Client: A tryptophan sits on a helix at one side of this site, in the SEA domain of the Caenorhabditis elegans transmembrane cell adhesion receptor mua-3. What does an antibody need to bind there?

The target sequence is: EVQETPFELRVVTRDQRPLMYSTEFGSQKSPSYVEIVELFEKNMARTFGGTSLAPRYVNTKVDYITHPKTKNSSWDQGLLFKYEVQTTKSQSQPIDECELWKQMQASLDRTNGAIGGGSLRVASDTD

The starting antibody Fv is: VH: QVQLVQSGAEVKKPGASVKVSCKAFGYPFTFYYIHWVRQAPGQGLEWVGWIKSNSGKTNYAQKFQGRVTMTRDTSISTAYMELSRLRSDDTAVYYCARPFNQASILDIWGQGTMVTVSS VL: DIQMTQSPSSVSASVGDRVTIACRASESIIKDLNWYQQRPGKAPQLLIYAASKLQSGVPSRFSGSGSGTDFTLTINSLQPEDFATYYCQQEYSEPWTFGGGTKLEIK

The two are predicted to dock like this:
Amino acid sequence: EVQETPFELRVVTRDQRPLMYSTEFGSQKSPSYVEIVELFEKNMARTFGGTSLAPRYVNTKVDYITHPKTKNSSWDQGLLFKYEVQTTKSQSQPIDECELWKQMQASLDRTNGAIGGGSLRVASDTD
Amino acid sequence: QVQLVQSGAEVKKPGASVKVSCKAFGYPFTFYYIHWVRQAPGQGLEWVGWIKSNSGKTNYAQKFQGRVTMTRDTSISTAYMELSRLRSDDTAVYYCARPFNQASILDIWGQGTMVTVSS
Amino acid sequence: DIQMTQSPSSVSASVGDRVTIACRASESIIKDLNWYQQRPGKAPQLLIYAASKLQSGVPSRFSGSGSGTDFTLTINSLQPEDFATYYCQQEYSEPWTFGGGTKLEIK
């Protein structure tokens, strides 16, 4: 009935303040985790609500938050959200992961990295 | 059908270079990274690095920095990995792989390219 | 670099057995862990991602669990086609690293 497609985004600021990983984000019961996940999911819903995919969009569900290191990223800033976008299935009009990714990227470009125009901002295109 | 098809086996002498190709089918090539992973005979898997197919930006494991070059040709949906100054311990099967979520979770792998370095 | 230690390095088991393979990371990788199956002469195939999520098309007898540093892959009711080598892999820190592998042999 529902197609789930996994994605990830690194969110670097909230309200223009740096986000730093802490062990609270590793616990799905912590208030910090619950609060930021609800904000992320709400803003992702706004992302798809303004697109041609809105009738097919069901939900965004964060699986967990992580903090991966790379050679080119700041270790002390940012939260990597591992999440799934849920859409309705249709044999006649399938939605593939590339279309979902394209819509998310177009929205981020229009808002200069603000997810759904909200307070969570992703890293620039280098990530 | 989503798949990655690699070039054929290579036999090289120490000091030479090898360039392995990886052609993508059935998906929009520029939306996904390509990762390269190698496996020496009888041994485990070793990550070499990635290339972003759209921009050509790369990131290599430090062990290979200075010897590996990853490129792509978007007009033919093909990624390449070139390894220079080959040594006998570079003998391995080299795999390309596409991540599921554009950058990570390697769900589609090429068939592998055996590169043998011998004198 | 994050070291991934797999145990056991090999195991012999009978069809129908339950097999558990362990993977330990040298530092916390949260849930940034994948499991692969590699049959002889073939490329690795993704089984599990995000420590516990089953890839589409993978039989439900495979399951993964863990977070932090300790992870397990479990195969319930082992089948003859499960003869392969299994690798864990972390994607928390570059360079991405794999465990040394666990070779599963069917008695």

Consultant: The structures and binding outcomes here are all computed, not measured. Numbering runs sequentially along each chain, without an antibody scheme. Antibody residues are marked heavy or light, and the rest are the target's. Each step is compared with the best design so far, the reference.

Client: What does heavy A103G/light K31R do?

Consultant: Predicted binding stays about level, so the start remains the reference. In CDR-L1, light Arg31 keeps lysine's packing and backbone hydrogen bond with Tyr64 and adds a salt bridge to Asp63. Heavy 103, in CDR-H3, only grazes Glu8 either way. Hydrogen bonds lost elsewhere, to Glu8 and Glu97, may offset the bridge.

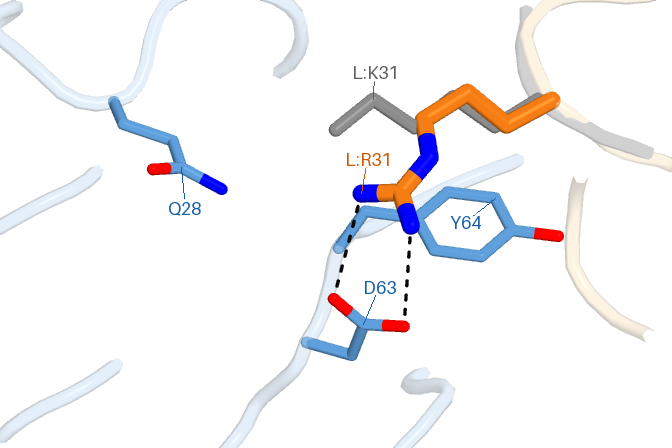
Light K31R, with the old side chain gray, the new one orange, and target Gln28, Asp63 and Tyr64 blue. The close-ups each come from a single predicted structure, whose polar contacts are dashed; the description keeps to bonds found in a majority of the models.

Client: And light K31R alone?

Consultant: It makes no real difference to predicted binding and is not kept. The Asp63 salt bridge appears again, while heavy Tyr32 loses its hold on Glu97.

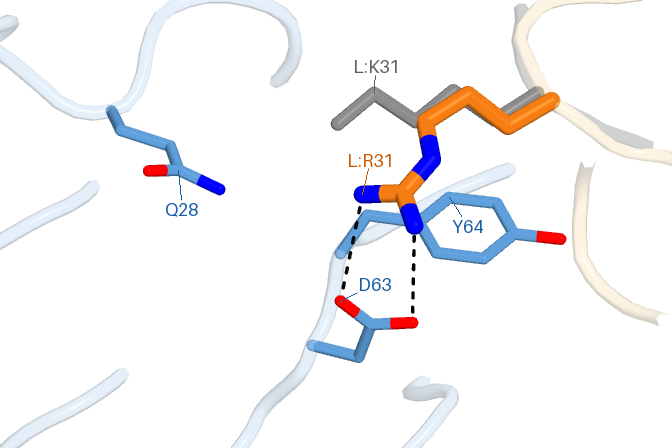
Light K31R beside target Gln28, Asp63 and Tyr64.

Client: How about light E94V, in CDR-L3?

Consultant: Binding is predicted to hold steady, and the reference stands. The pose shifts, with valine lying against Lys71, Asn72 and Ser73 where glutamate met Thr70. The hydrogen bond to Lys69 survives, as it joins backbone to backbone.

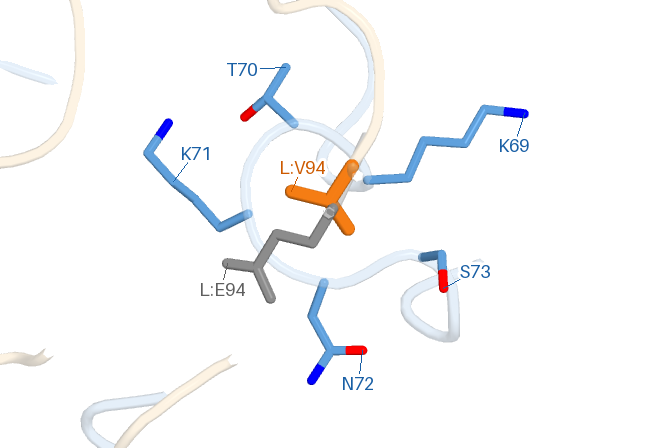
Light E94V along the target stretch from Lys69 to Ser73.

Client: What comes of heavy K52S/light K31L?

Consultant: The pair is neutral for predicted binding and is left behind. In CDR-H2, heavy Ser52 hydrogen-bonds to Asp127, whereas lysine only brushed Asp125. Light Leu31 retains the packing and backbone bond with Tyr64, which suggests that neither needs a positive charge.

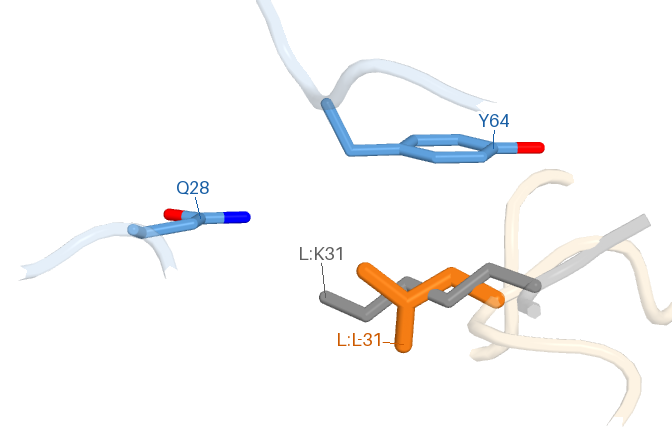
Light K31L near target Gln28 and Tyr64.

Client: And the framework swap light Y49K?

Consultant: It probably diminishes predicted binding, so tyrosine stays. The ring lightly touches Pro6 and Glu84, while lysine grazes only Pro6 and forms no salt bridge with the acid. The pose shifts and heavy Asn101 leaves Glu8 for Pro6, so the ring may help seat the antibody.

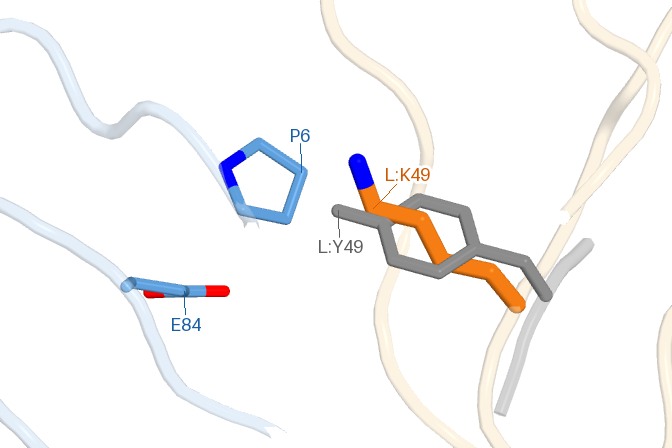
Light Y49K with target Pro6 and Glu84.

Client: What about heavy K57N, in CDR-H2?

Consultant: Expected binding is much the same, and the swap is dropped. Asparagine hydrogen-bonds to Asp127 where lysine had no lasting partner, but light Ile30 and light Lys31 lose contacts with Tyr64, perhaps cancelling the gain.

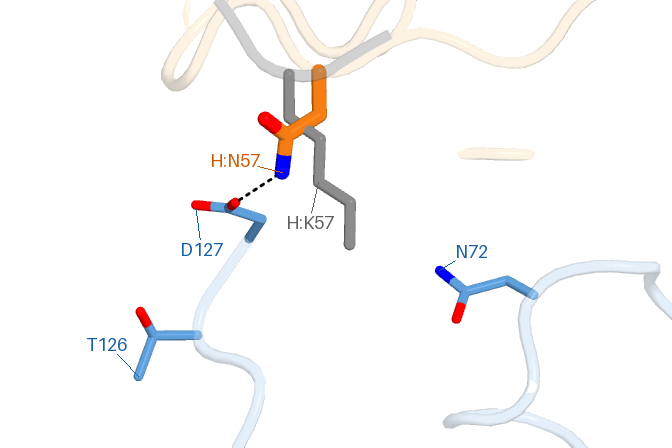
Heavy K57N near target Asn72, Thr126 and Asp127.

Client: How does heavy N101L, in CDR-H3, fare?

Consultant: It is predicted to boost binding and becomes the reference. Asparagine lay against Glu8 and hydrogen-bonded to it. Leucine instead rests on Glu97 and Trp101 of the target helix, with its backbone bonded to Glu97. Next door, heavy Gln102 gains a backbone-to-backbone bond with Glu8. The likely advantage is that a nonpolar side chain covers the tryptophan while the loop still holds the strand.

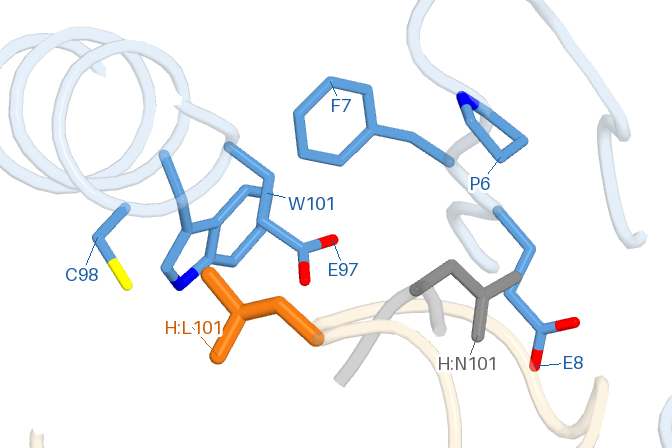
Heavy N101L among target Glu8, Glu97, Cys98 and Trp101.

Client: What happens with light E91D, in CDR-L3?

Consultant: Predicted binding hardly moves, so glutamate stays. The shorter aspartate settles against Lys69 and escapes the like charge of Glu8, but gives up the salt bridge to Lys82. Those effects plausibly balance.

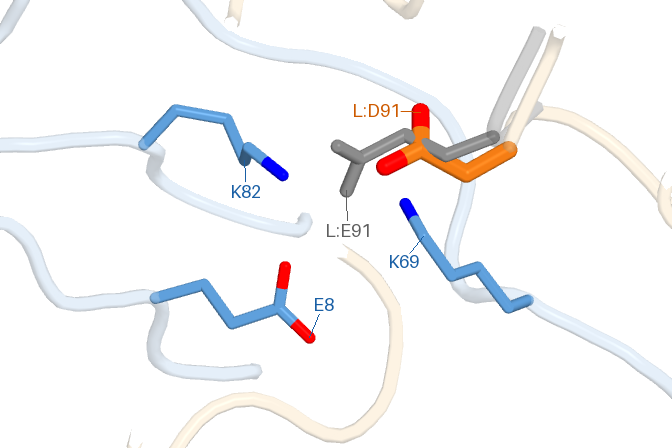
Light E91D with target Glu8, Lys69 and Lys82.

Client: And heavy F31R, in CDR-H1?

Consultant: A slight boost to binding is predicted, and this design is now the reference. Phenylalanine pressed against Cys98 and Lys102, whereas arginine only skims Cys98 and Trp101. Heavy Ala103 gains packing with Phe7, but the contacts offer no clear explanation.

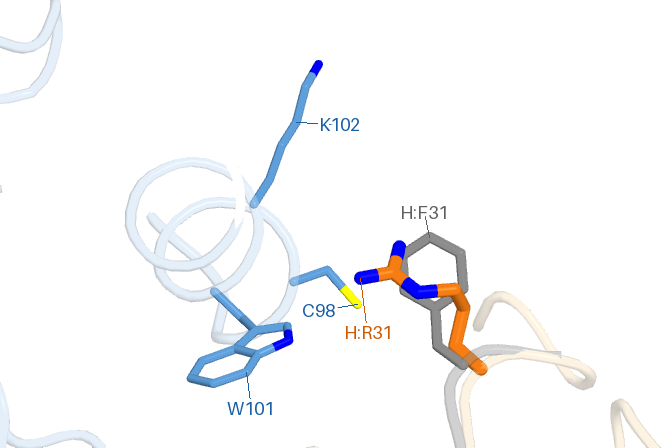
Heavy F31R beside target Cys98, Trp101 and Lys102.

Client: What does light K31R do on this background?

Consultant: It leaves predicted binding essentially unchanged and is not adopted. Arginine keeps the Tyr64 contacts and adds a hydrogen bond to the Asp63 backbone, while heavy Ala103 slips off Phe7.

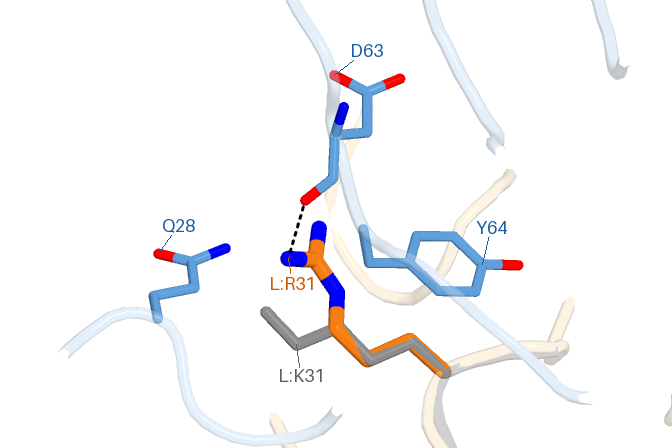
Light K31R with target Gln28, Asp63 and Tyr64.

Client: How about heavy L101G/light K31L?

Consultant: This step is predicted to diminish binding, so the reference holds. Heavy Gly101 keeps the backbone bond to Glu97 but has no side chain to cover Glu97, Cys98 and Trp101, and heavy Gln102 loses its backbone bond with Glu8. Light Leu31 preserves the Tyr64 contacts. That makes glycine the likelier cause, though neither swap is tested alone.

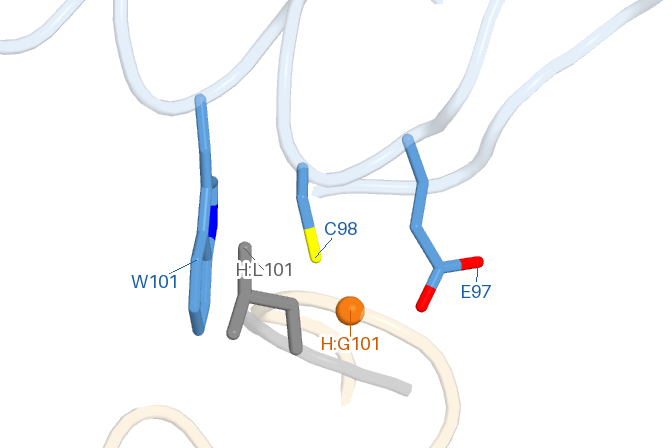
Heavy L101G facing target Glu97, Cys98 and Trp101.

Client: And heavy Q102P?

Consultant: Predicted binding diminishes, and glutamine stays. It lay against Phe7 and Trp101 and paired its backbone with Glu8, whereas proline makes no stable contact. The pose shifts, and heavy Tyr32 comes away from Glu97 and Cys98. Proline lacks a backbone NH and restricts loop shape, either of which could be responsible.

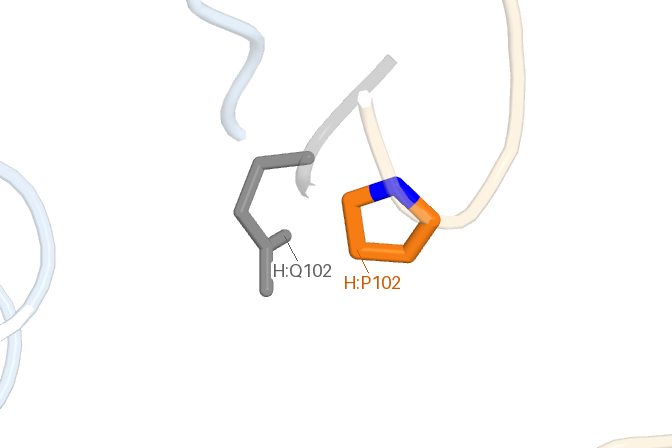
Heavy Q102P, with the old antibody laid onto the new pose.

Client: What comes of light K31R/E94D?

Consultant: Together they are predicted to boost binding slightly, and both enter the reference. Light Arg31 adds its bond to the Asp63 backbone. Light Asp94 brushes Lys71 and Asn72, where glutamate had no steady partner in the previous reference, and heavy Ala103 gains packing with Pro6. Arginine alone was neutral, so the gain may come from aspartate or from the combination.

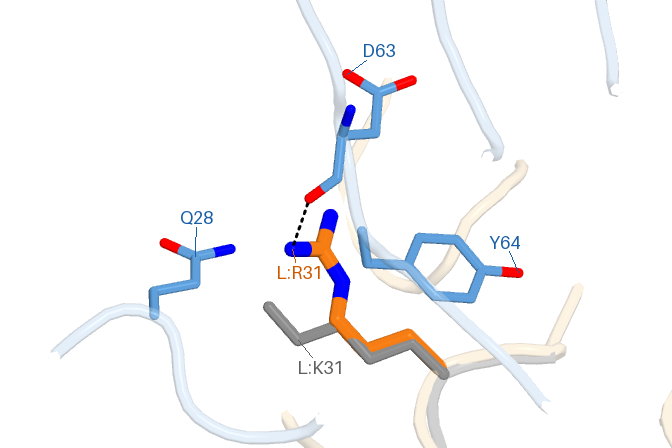
Light K31R next to target Gln28, Asp63 and Tyr64.

Client: What about heavy R31F/Q102R?

Consultant: No clear change in binding is predicted, and neither swap is kept. Heavy Phe31 restores packing against Cys98. Heavy Arg102 retains glutamine's contacts with Phe7, Trp101 and the Glu8 backbone, and adds a salt bridge to Asp127. Packing lost elsewhere, including heavy Ala103 on Phe7 and light Ile30 on Tyr21, may offset this.

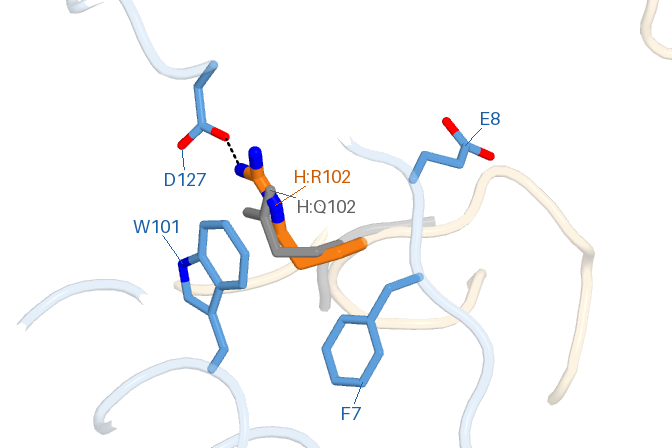
Heavy Q102R among target Phe7, Glu8, Trp101 and Asp127.

Client: And light R31M?

Consultant: Modelled binding remains about even, so arginine stays. Methionine loses the bond to Asp63 but keeps the packing and backbone bond with Tyr64, which again seems to be this position's main job.

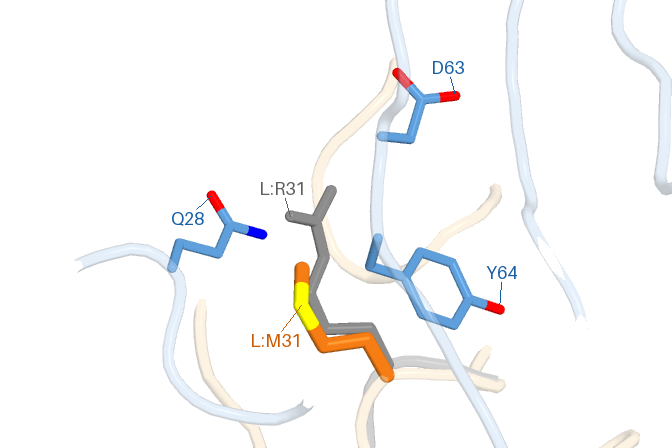
Light R31M beside target Gln28, Asp63 and Tyr64.

Client: Which design comes out best overall?

Consultant: The one carrying heavy F31R/N101L and light K31R/E94D. Together these swaps are predicted to boost binding greatly over the start, and the modelled interface is a confident one.

Its sequence is: VH: QVQLVQSGAEVKKPGASVKVSCKAFGYPFTRYYIHWVRQAPGQGLEWVGWIKSNSGKTNYAQKFQGRVTMTRDTSISTAYMELSRLRSDDTAVYYCARPFLQASILDIWGQGTMVTVSS VL: DIQMTQSPSSVSASVGDRVTIACRASESIIRDLNWYQQRPGKAPQLLIYAASKLQSGVPSRFSGSGSGTDFTLTINSLQPEDFATYYCQQEYSDPWTFGGGTKLEIK

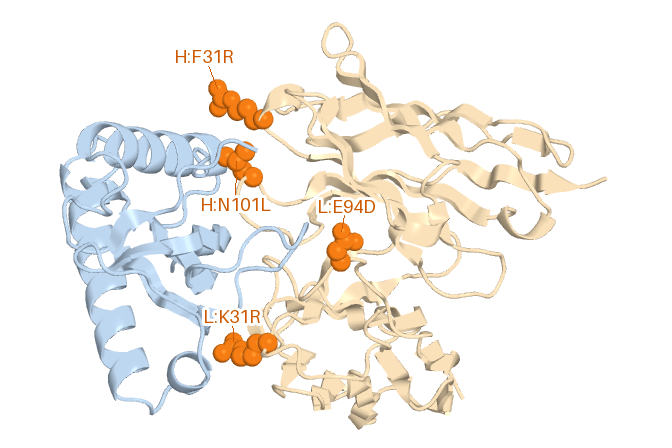
The final complex, with the target pale blue, the antibody pale orange, and the side chains that differ from the start as orange spheres.

Client: So what does this target want from a binder?

Consultant: The predictions favor a CDR-H3 that spans the target's helix and the neighboring strand. Heavy 101 does best with a nonpolar side chain, leucine among those tried, against Glu97, Cys98 and Trp101. Heavy 102 suits a long side chain, glutamine or apparently arginine, lying on Phe7 and Trp101 while its backbone pairs with Glu8. Heavy Tyr32 and heavy Arg98 give Glu97 a hydrogen bond and a salt bridge, though neither is varied.

On the light chain, the modelled grip centers on target Tyr64 and Thr66, held by light Ile30 and light Asp32. Light 31 keeps its Tyr64 contacts with any of the sizeable side chains tried, charged or not. Heavy Arg31 and the pairing of light Arg31 with light Asp94 are small refinements.

The predictions argue against proline at heavy 102, and probably against glycine at heavy 101 and lysine in place of light Tyr49. Extra polar bonds to Asp63 or Asp127 are no reliable route to stronger predicted binding, so weigh each new contact against what the rest of the interface loses.